# Side-chain swaps in a minibinder against lumazine synthase

The target is 6,7-dimethyl-8-ribityllumazine synthase from Pseudomonadota.

Target sequence: MGNVDASGLKVGIVVSRFNADITDALLTGAVSALKEHGSRDEDLMVIHVPGAFEIGTIAAKMANSGRFDAIVCLGCVIRGDTAHFDYVCQGAMDAIGYIARRGDIGVGNGVLTLDSVEQAIERIGGSHGHKGEEAALTAVEVACQLKFIDRELEE

Starting binder: DKVEEEAIEAEKSPIERFMKRLEKRFKKFEEADDEDKEEKFEKALHFIAVLYVYIYNNLKRTSNPDFREFLIKQLKKILEILKKLLKLSQ

Modelled complex:
Amino acid sequence: MGNVDASGLKVGIVVSRFNADITDALLTGAVSALKEHGSRDEDLMVIHVPGAFEIGTIAAKMANSGRFDAIVCLGCVIRGDTAHFDYVCQGAMDAIGYIARRGDIGVGNGVLTLDSVEQAIERIGGSHGHKGEEAALTAVEVACQLKFIDRELEE
Amino acid sequence: DKVEEEAIEAEKSPIERFMKRLEKRFKKFEEADDEDKEEKFEKALHFIAVLYVYIYNNLKRTSNPDFREFLIKQLKKILEILKKLLKLSQ
């Protein structure tokens, strides 16, 4: 708690609608965690996209705008009968990783890639923590580290 | 406080949808033929266990009286479903 400060940071949140009962809970936890650590409503921008594959487009737009200190990506992909699951997960993770490698914005990955709804419930406040909260706080912590590095490298 | 009320309603909505999923799991058990009955029983029971932990953790974290009342109501519904599940499995 005391080592993560979201005060004054502009945070973009991209959340997919597919599996909305899970992704709504991811979003609620992410926003709650950010507010507990100093975020105000005016500091947050939440954009919904249809599915996890579409997260990268909006997250990239946010990153390229220069107006955000951190981006939180939230989604849920549940394995089905076909290879579709693997392609969606790979596409989403590749896009998020690409944005993270920019080195100028904090990125939190809260996209769940799981075999069942039970596994998802366990990770949105069940027996395995809350991945929405974790992704949000990770994004903020990385954003703070970037600002610290920038200050230390300034001449 | 309007902001707090909106936040509480946002936390209730996923839980209501999870409860509907449990009801569907129970209905699938009720409708299952003899060959599938044990599998559907185990799936419903497992989902009950997962939901119980989820709701219990939310109950431990919240101090809001209305949300606590909502959560307790859901636990009571889960208990009712569990009792029916166990009775019909005999």

All structures and binding effects here are computational predictions, with no experimental measurements behind them.

## Aspartate 1 to serine, lysine 2 to tyrosine, proline 14 to serine

Binder Pro14, in helix 1, rests on target Ala25, while the first two residues make no lasting contact. This variant is predicted to strengthen binding and becomes the parent sequence.

Ser14 hydrogen-bonds to the backbone of target Asp21, which proline cannot do. That may explain the gain, although binder Glu11 loses its packing on target Thr28 and the terminal swaps, still without steady contacts, could also contribute.

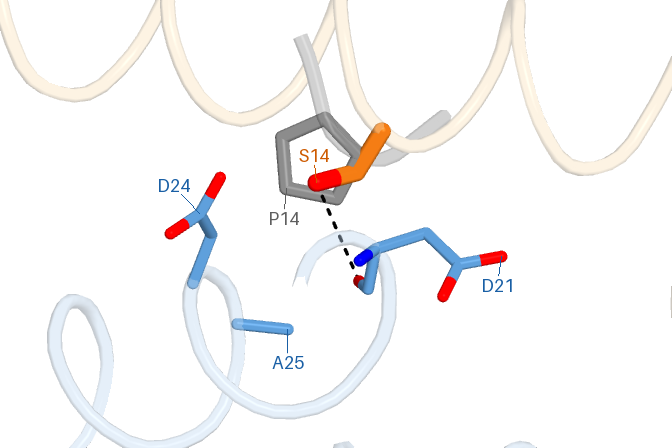
Proline 14 to serine near target Asp21, Asp24 and Ala25, with the old side chain gray, the new one orange and target residues blue. The close-ups each come from a single predicted structure, whose polar contacts are dashed; the text goes by what most predictions agree on, which may be fewer bonds.

## Valine 3 to arginine, arginine 17 to lysine, phenylalanine 47 to isoleucine

Binder Val3 grazes target Lys35, Arg17 lies on target Asp21 and salt-bridges Asp24, and Phe47, in helix 2, covers target Glu118 and Ile121. By the model, the variant is much less likely to bind.

Arg3 finds no partner, Lys17 drops the salt bridge, and Ile47 only brushes target Glu118. Both shorter replacements probably lack reach, so the parent sequence stays.

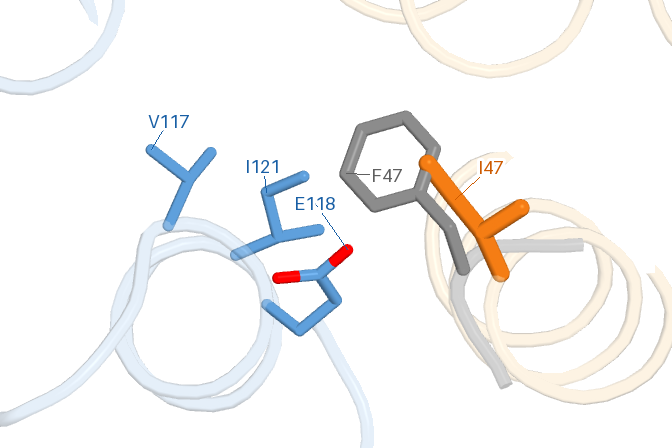
Phenylalanine 47 to isoleucine beside target Val117, Glu118 and Ile121.

## Serine 14 to arginine, histidine 46 to lysine, valine 50 to tryptophan

Binder Ser14 bonds to target Asp21, His46 leans on target Glu118, and Val50 sits against target Glu118, Ile121 and Glu122. The swaps are predicted to weaken binding sharply and are dropped.

The model cannot place this binder reliably. Tryptophan may be too bulky for valine's space, and arginine could crowd position 14.

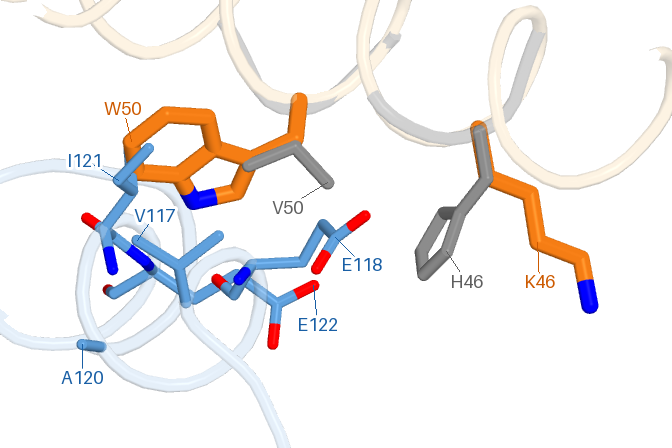
Valine 50 to tryptophan and histidine 46 to lysine, overlaid on the parent's pose near target Glu118, Ile121 and Glu122.

## Serine 14 to asparagine, arginine 17 to lysine, valine 50 to isoleucine

Binder Ser14 and Arg17 hold target Asp21 and Asp24, while Val50 meets the target helix around Ile121. Binding becomes far less likely in the model, and the parent sequence stands.

Lys17 and Ile50 keep their predecessors' partners. Asn14 shifts onto target Asp24 and Ala25 without the backbone hydrogen bond, the most visible candidate for the loss.

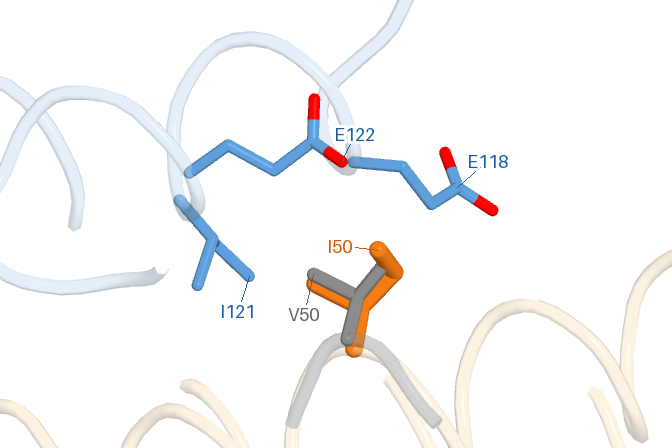
Valine 50 to isoleucine against target Glu118, Ile121 and Glu122.

## Alanine 7 to valine, glutamate 11 to alanine, tyrosine 54 to arginine

Binder Ala7 and Glu11 skim target Thr28, with Glu11 also near Ala25. Binder Tyr54 spreads over target Ile121, Ile124, Gly125 and Gly126. A large weakening is predicted, so nothing is kept.

No dependable pose emerges. Putting arginine's charge against the target's isoleucines is a plausible cause.

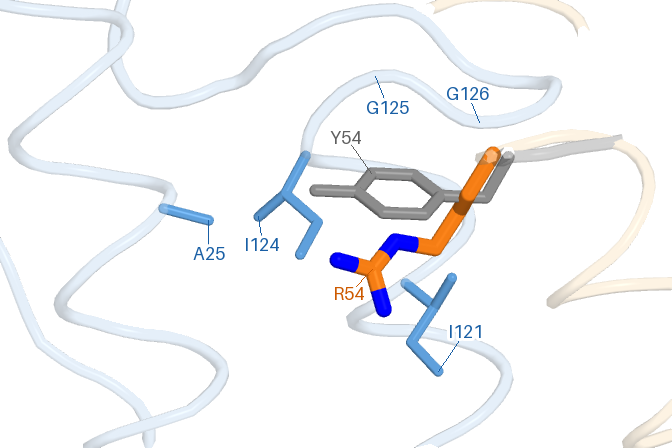
Tyrosine 54 to arginine, overlaid on the parent's pose near target Ile121, Ile124 and Gly125.

## Serine 14 to asparagine, arginine 21 to lysine, phenylalanine 47 to leucine

Binder Ser14 and Arg21 both engage target Asp21, with Arg21 also touching target Val117. Binder Phe47 lies over target Glu118 and Ile121. The model rates this variant less likely to bind, and it is set aside.

Lys21 preserves arginine's contacts. Asn14 again lacks the hydrogen bond and Leu47 misses target Ile121, making those two the likelier culprits.

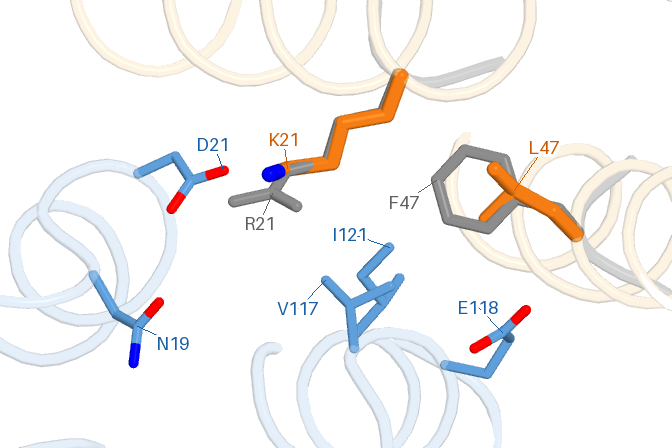
Arginine 21 to lysine and phenylalanine 47 to leucine near target Asp21, Val117, Glu118 and Ile121.

## Arginine 17 to lysine, phenylalanine 47 to tyrosine, asparagine 57 to aspartate

Binder Arg17 pairs with target Asp24, Phe47 covers target Glu118 and Ile121, and Asn57 hydrogen-bonds to the backbone of target Gly125 and Gly126. Predicted binding weakens greatly, leaving the parent sequence in place.

Lys17 holds its contacts and Tyr47 adds target Val117, but Asp57 lets go, probably because aspartate cannot donate hydrogen bonds to backbone carbonyls. Binder Arg61 trades target Glu133 for the Gly125 backbone, and binder Val53 leaves target Ser127.

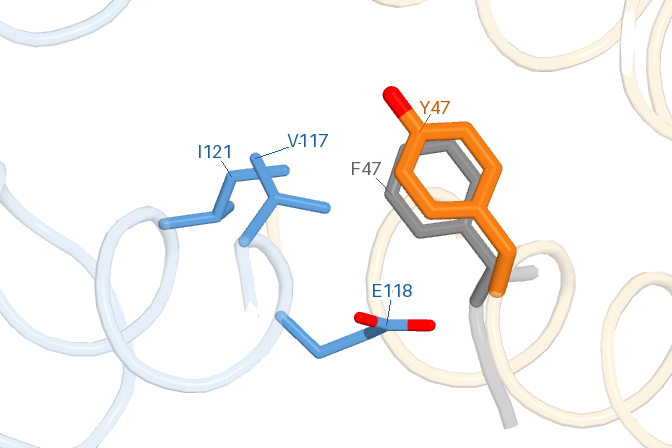
Phenylalanine 47 to tyrosine beside target Val117, Glu118 and Ile121.

## Phenylalanine 18 to leucine, phenylalanine 47 to leucine, asparagine 57 to phenylalanine

Binder Phe18 nestles among target Asp21, Ile22, Ile121 and Ile124. Binder Phe47 shares target Ile121, and Asn57 holds the target's glycine loop. This combination is much less likely to bind, by the model, and is discarded.

Its placement is uncertain. Shrinking both rings while removing the amide at 57 may take away too much at once.

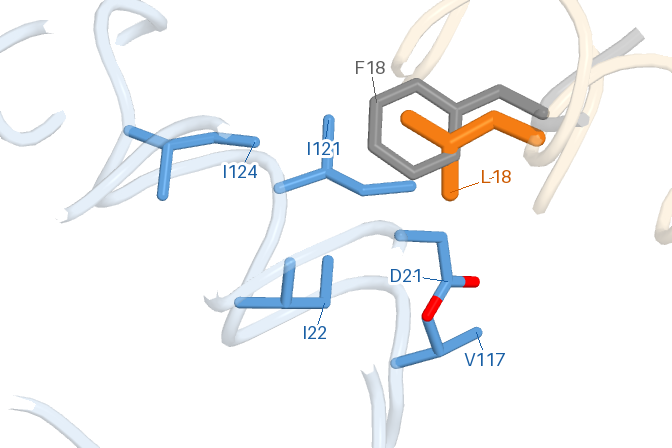
Phenylalanine 18 to leucine among target Asp21, Ile22, Ile121 and Ile124.

## Valine 3 to isoleucine, phenylalanine 18 to asparagine, arginine 25 to glutamate

Binder Val3 is just within reach of target Lys35, Phe18 covers the target's isoleucine patch, and Arg25 salt-bridges target Glu118. The swaps are predicted to weaken binding severely, and none carries forward.

There is no trustworthy pose to inspect. Glu25 would face a like charge, and Asn18 would put a polar group on a greasy surface.

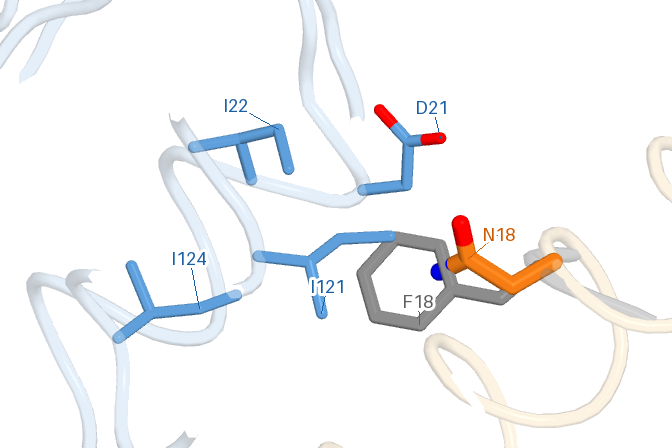
Phenylalanine 18 to asparagine, overlaid on the parent's pose near target Ile22, Ile121 and Ile124.

## Alanine 7 to leucine, serine 13 to arginine, histidine 46 to lysine

Binder Ala7 hardly reaches target Thr28, Ser13 has no regular partner, and His46 rests on target Glu118. The model finds this variant more likely to bind, making it the new parent sequence.

Leu7 packs against target Thr28 and Val31, plausibly filling space that alanine leaves empty. Arg13 and Lys46 make no steady contacts, though their charge may suit this acidic surface.

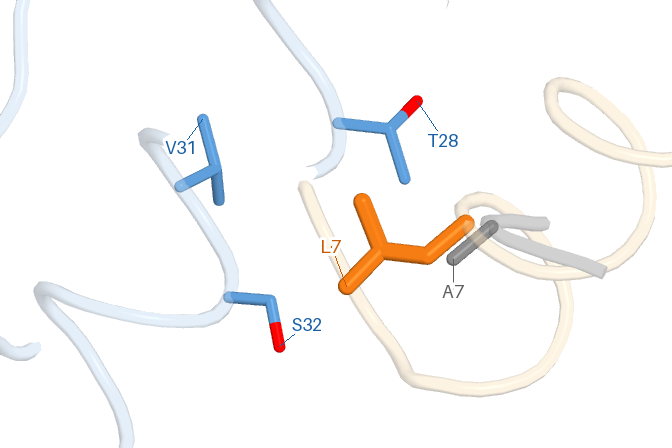
Alanine 7 to leucine beside target Thr28, Val31 and Ser32.

## Arginine 25 to asparagine, phenylalanine 47 to methionine, arginine 61 to isoleucine

Binder Arg25 and Arg61 salt-bridge target Glu118 and Glu133 respectively, and Phe47 lies on target Glu118 and Ile121. A steep drop in binding is predicted, so the parent sequence remains.

Met47 keeps the ring's partners, but both salt bridges vanish, which probably matters more. New contacts from binder Lys43 and Lys46 to target Glu118, and binder Leu51 to target Ile121, do not compensate.

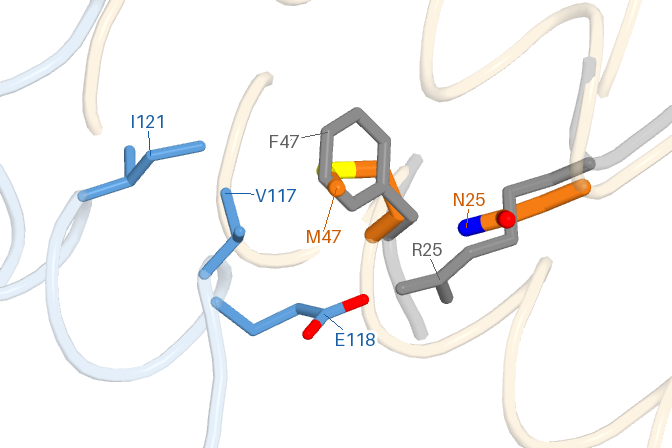
Phenylalanine 47 to methionine and arginine 25 to asparagine near target Val117, Glu118 and Ile121.

## Serine 14 to threonine, arginine 17 to tyrosine, phenylalanine 47 to proline

Binder Ser14 and Arg17 grip target Asp21 and Asp24, while Phe47 packs on target Glu118 and Ile121. By the model, binding is far less likely, and the variant is dropped.

It has no well-defined docking position. Proline likely disrupts helix 2, and tyrosine cannot replace arginine's charge.

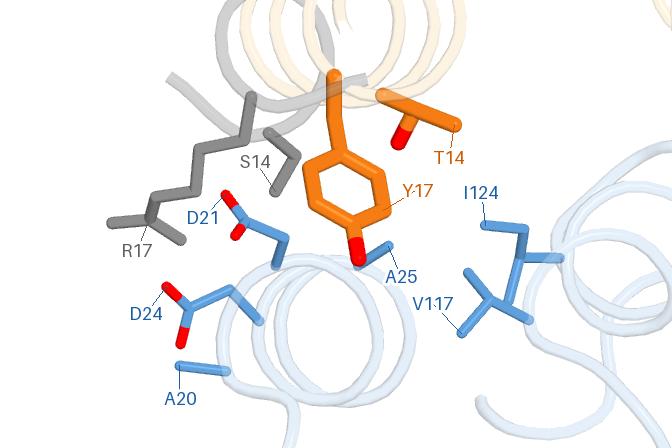
Arginine 17 to tyrosine and serine 14 to threonine near target Asp21, Asp24 and Ala25.

## Phenylalanine 18 to tyrosine, phenylalanine 47 to leucine, arginine 61 to tyrosine

Binder Phe18 and Phe47 both contact target Ile121, with Phe18 extending to Ile124, and binder Arg61 pairs with target Glu133. These swaps are predicted to weaken binding considerably and are not kept.

Tyr18 gains a hydrogen bond to the target Asp21 backbone but leaves Ile124. Leu47 loses target Ile121, and Tyr61 has no steady partner. Binder Tyr2 also gives up the contacts it has by now with target Leu27, Val31 and Lys35. Together, the losses seem to outweigh the new bond.

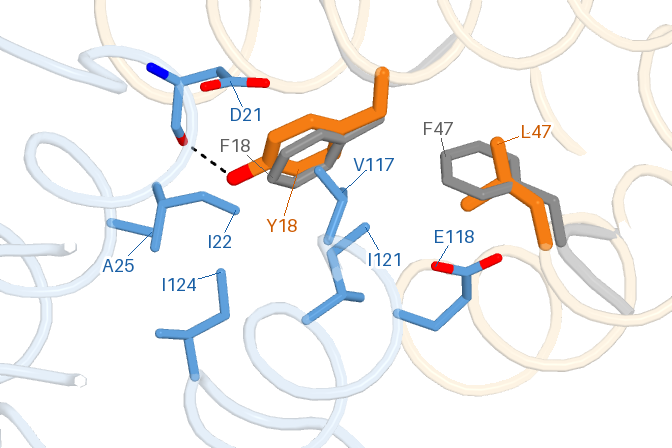
Phenylalanine 18 to tyrosine and phenylalanine 47 to leucine around target Asp21, Glu118 and Ile121.

## Alanine 10 to isoleucine, phenylalanine 18 to leucine, arginine 21 to lysine

Binder Ala10 only skims target Thr28, Phe18 sits on target Asp21 and the isoleucine patch, and Arg21 salt-bridges target Asp21 beside Val117. The variant is predicted to strengthen binding greatly and takes over as the parent sequence.

Ile10 packs on target Asp24 and Thr28, Leu18 retains target Asp21 and Ile121, and Lys21 keeps the salt bridge. Elsewhere, binder Glu11 hydrogen-bonds to target Thr28, binder Lys46 meets target Glu118, and binder Phe47 reaches target Val117.

Filling the space at position 10 is a likely contributor, and smaller residues at 18 and 21 may let the helices settle. Both of those swaps also appear in losing variants, so context seems to matter.

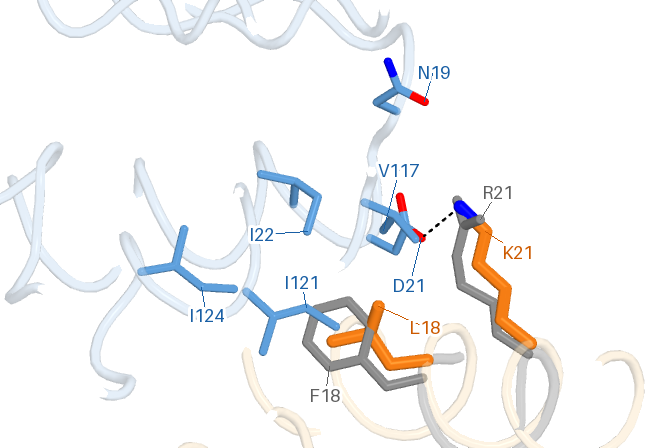
Phenylalanine 18 to leucine and arginine 21 to lysine near target Asp21, Val117 and Ile121.

## Glutamate 11 to histidine, lysine 43 to arginine, tyrosine 54 to threonine

Binder Glu11 touches target Ala25 and bonds to Thr28, Lys43 grazes target Glu118, and Tyr54 covers target Ile121, Ile124 and Gly125. The model sees binding as about equally likely, so the parent sequence is retained.

His11 merely packs on target Thr28, and Arg43 stays marginal. Thr54 keeps tyrosine's partners and adds a hydrogen bond to the target Ile121 backbone. That may offset the losses, which include binder Tyr2 leaving target Val31 and binder Asn57 releasing target Gly126.

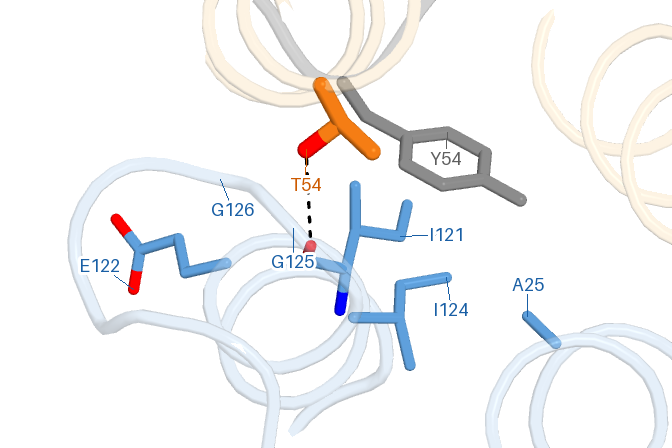
Tyrosine 54 to threonine beside target Ile121, Ile124 and Gly125.

## Phenylalanine 47 to tyrosine, tyrosine 54 to phenylalanine, asparagine 57 to glutamine

Binder Phe47 and Tyr54 flank target Ile121, and Asn57 bonds to the backbone of target Gly125 and Gly126. Weaker binding is predicted, and the swaps are left behind.

Both rings keep their partners, but Gln57 only brushes the glycines, suggesting that the longer amide fits poorly. Binder Arg61 picks up the target Gly125 backbone, while binder Ser14, Val50 and Val53 each lose some packing.

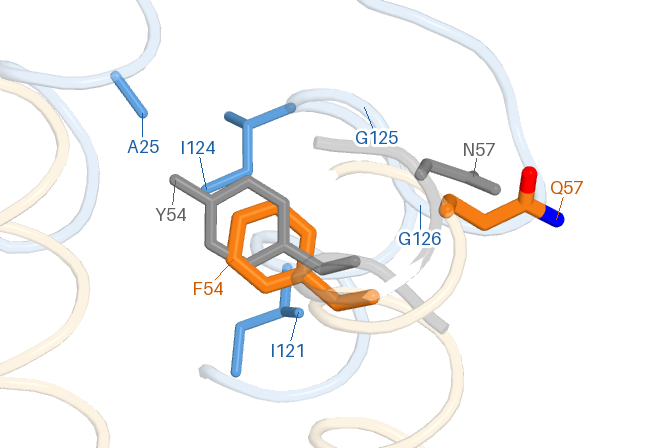
Tyrosine 54 to phenylalanine and asparagine 57 to glutamine near target Ile121, Gly125 and Gly126.

## Leucine 18 to arginine, lysine 21 to methionine, valine 50 to methionine

Binder Leu18 and Val50 both touch target Ile121, and Lys21 salt-bridges target Asp21. This variant is much less likely to bind, by the model, and the parent sequence holds.

No convincing complex forms. Arg18 would push a charge into hydrophobic packing, while Met21 cannot make the salt bridge.

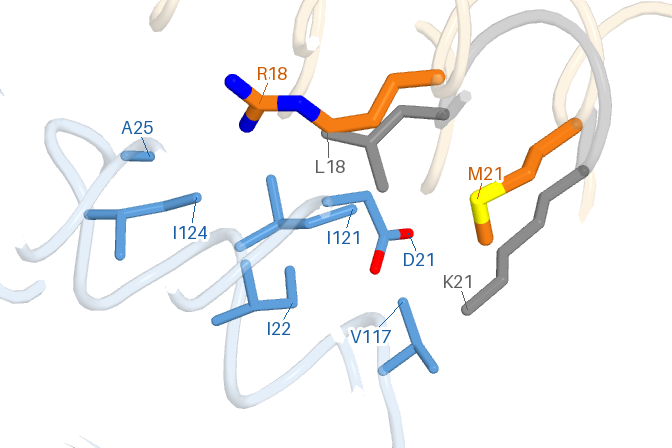
Leucine 18 to arginine and lysine 21 to methionine near target Asp21, Ile22 and Ile121.

## What this target wants from a binder

The best design is the variant that introduces Ile10, Leu18 and Lys21, and it also carries Ser1, Tyr2, Leu7, Arg13, Ser14 and Lys46. It has a confidently modelled interface and is predicted to be far more likely to bind than the starting binder.

Final binder: SYVEEELIEIEKRSIERLMKKLEKRFKKFEEADDEDKEEKFEKALKFIAVLYVYIYNNLKRTSNPDFREFLIKQLKKILEILKKLLKLSQ

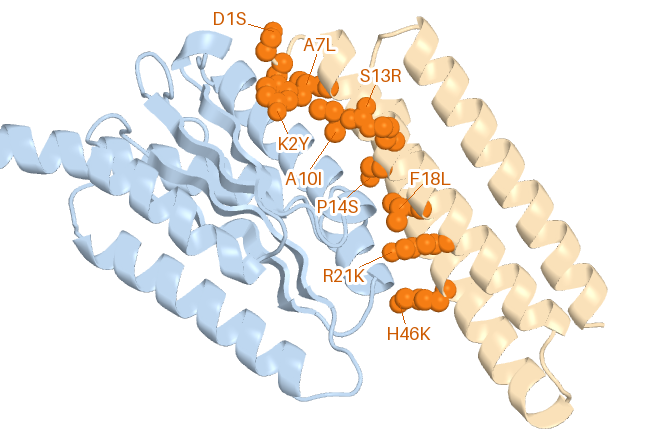
The final complex, with the target pale blue, the binder pale orange and side chains that differ from the start as orange spheres.

Every variant changes several residues, so preferences at single positions are inferences. The predictions favor hydrophobic packing around target Ile121, supplied by binder Leu18, Phe47 and Val50. Every variant replacing Phe47 or Val50 fares worse. Binder position 54 completes this patch with tyrosine, though threonine appears tolerable. Leucine at 7 and isoleucine at 10 extend the packing along target Asp24, Thr28 and Val31, while binder Ser1 and Tyr2 end up hydrogen-bonded to target Asp41.

Around that core, the predictions favor positive charges facing the target's acids: binder Arg17 to Asp24, Lys21 to Asp21, Arg25 to Glu118, Lys46 to Glu122 and Arg61 to Glu133. They also favor short hydrogen-bonding side chains against the target's backbone, with binder Ser14 at Asp21 and Asn57 at Gly125 and Gly126.

On the binder, the predictions argue against polar or charged residues at 18, extra bulk at 14 or 50, arginine at 54, proline within helix 2, replacing Asn57, and removing the positive charge at 17, 21, 25 or 61.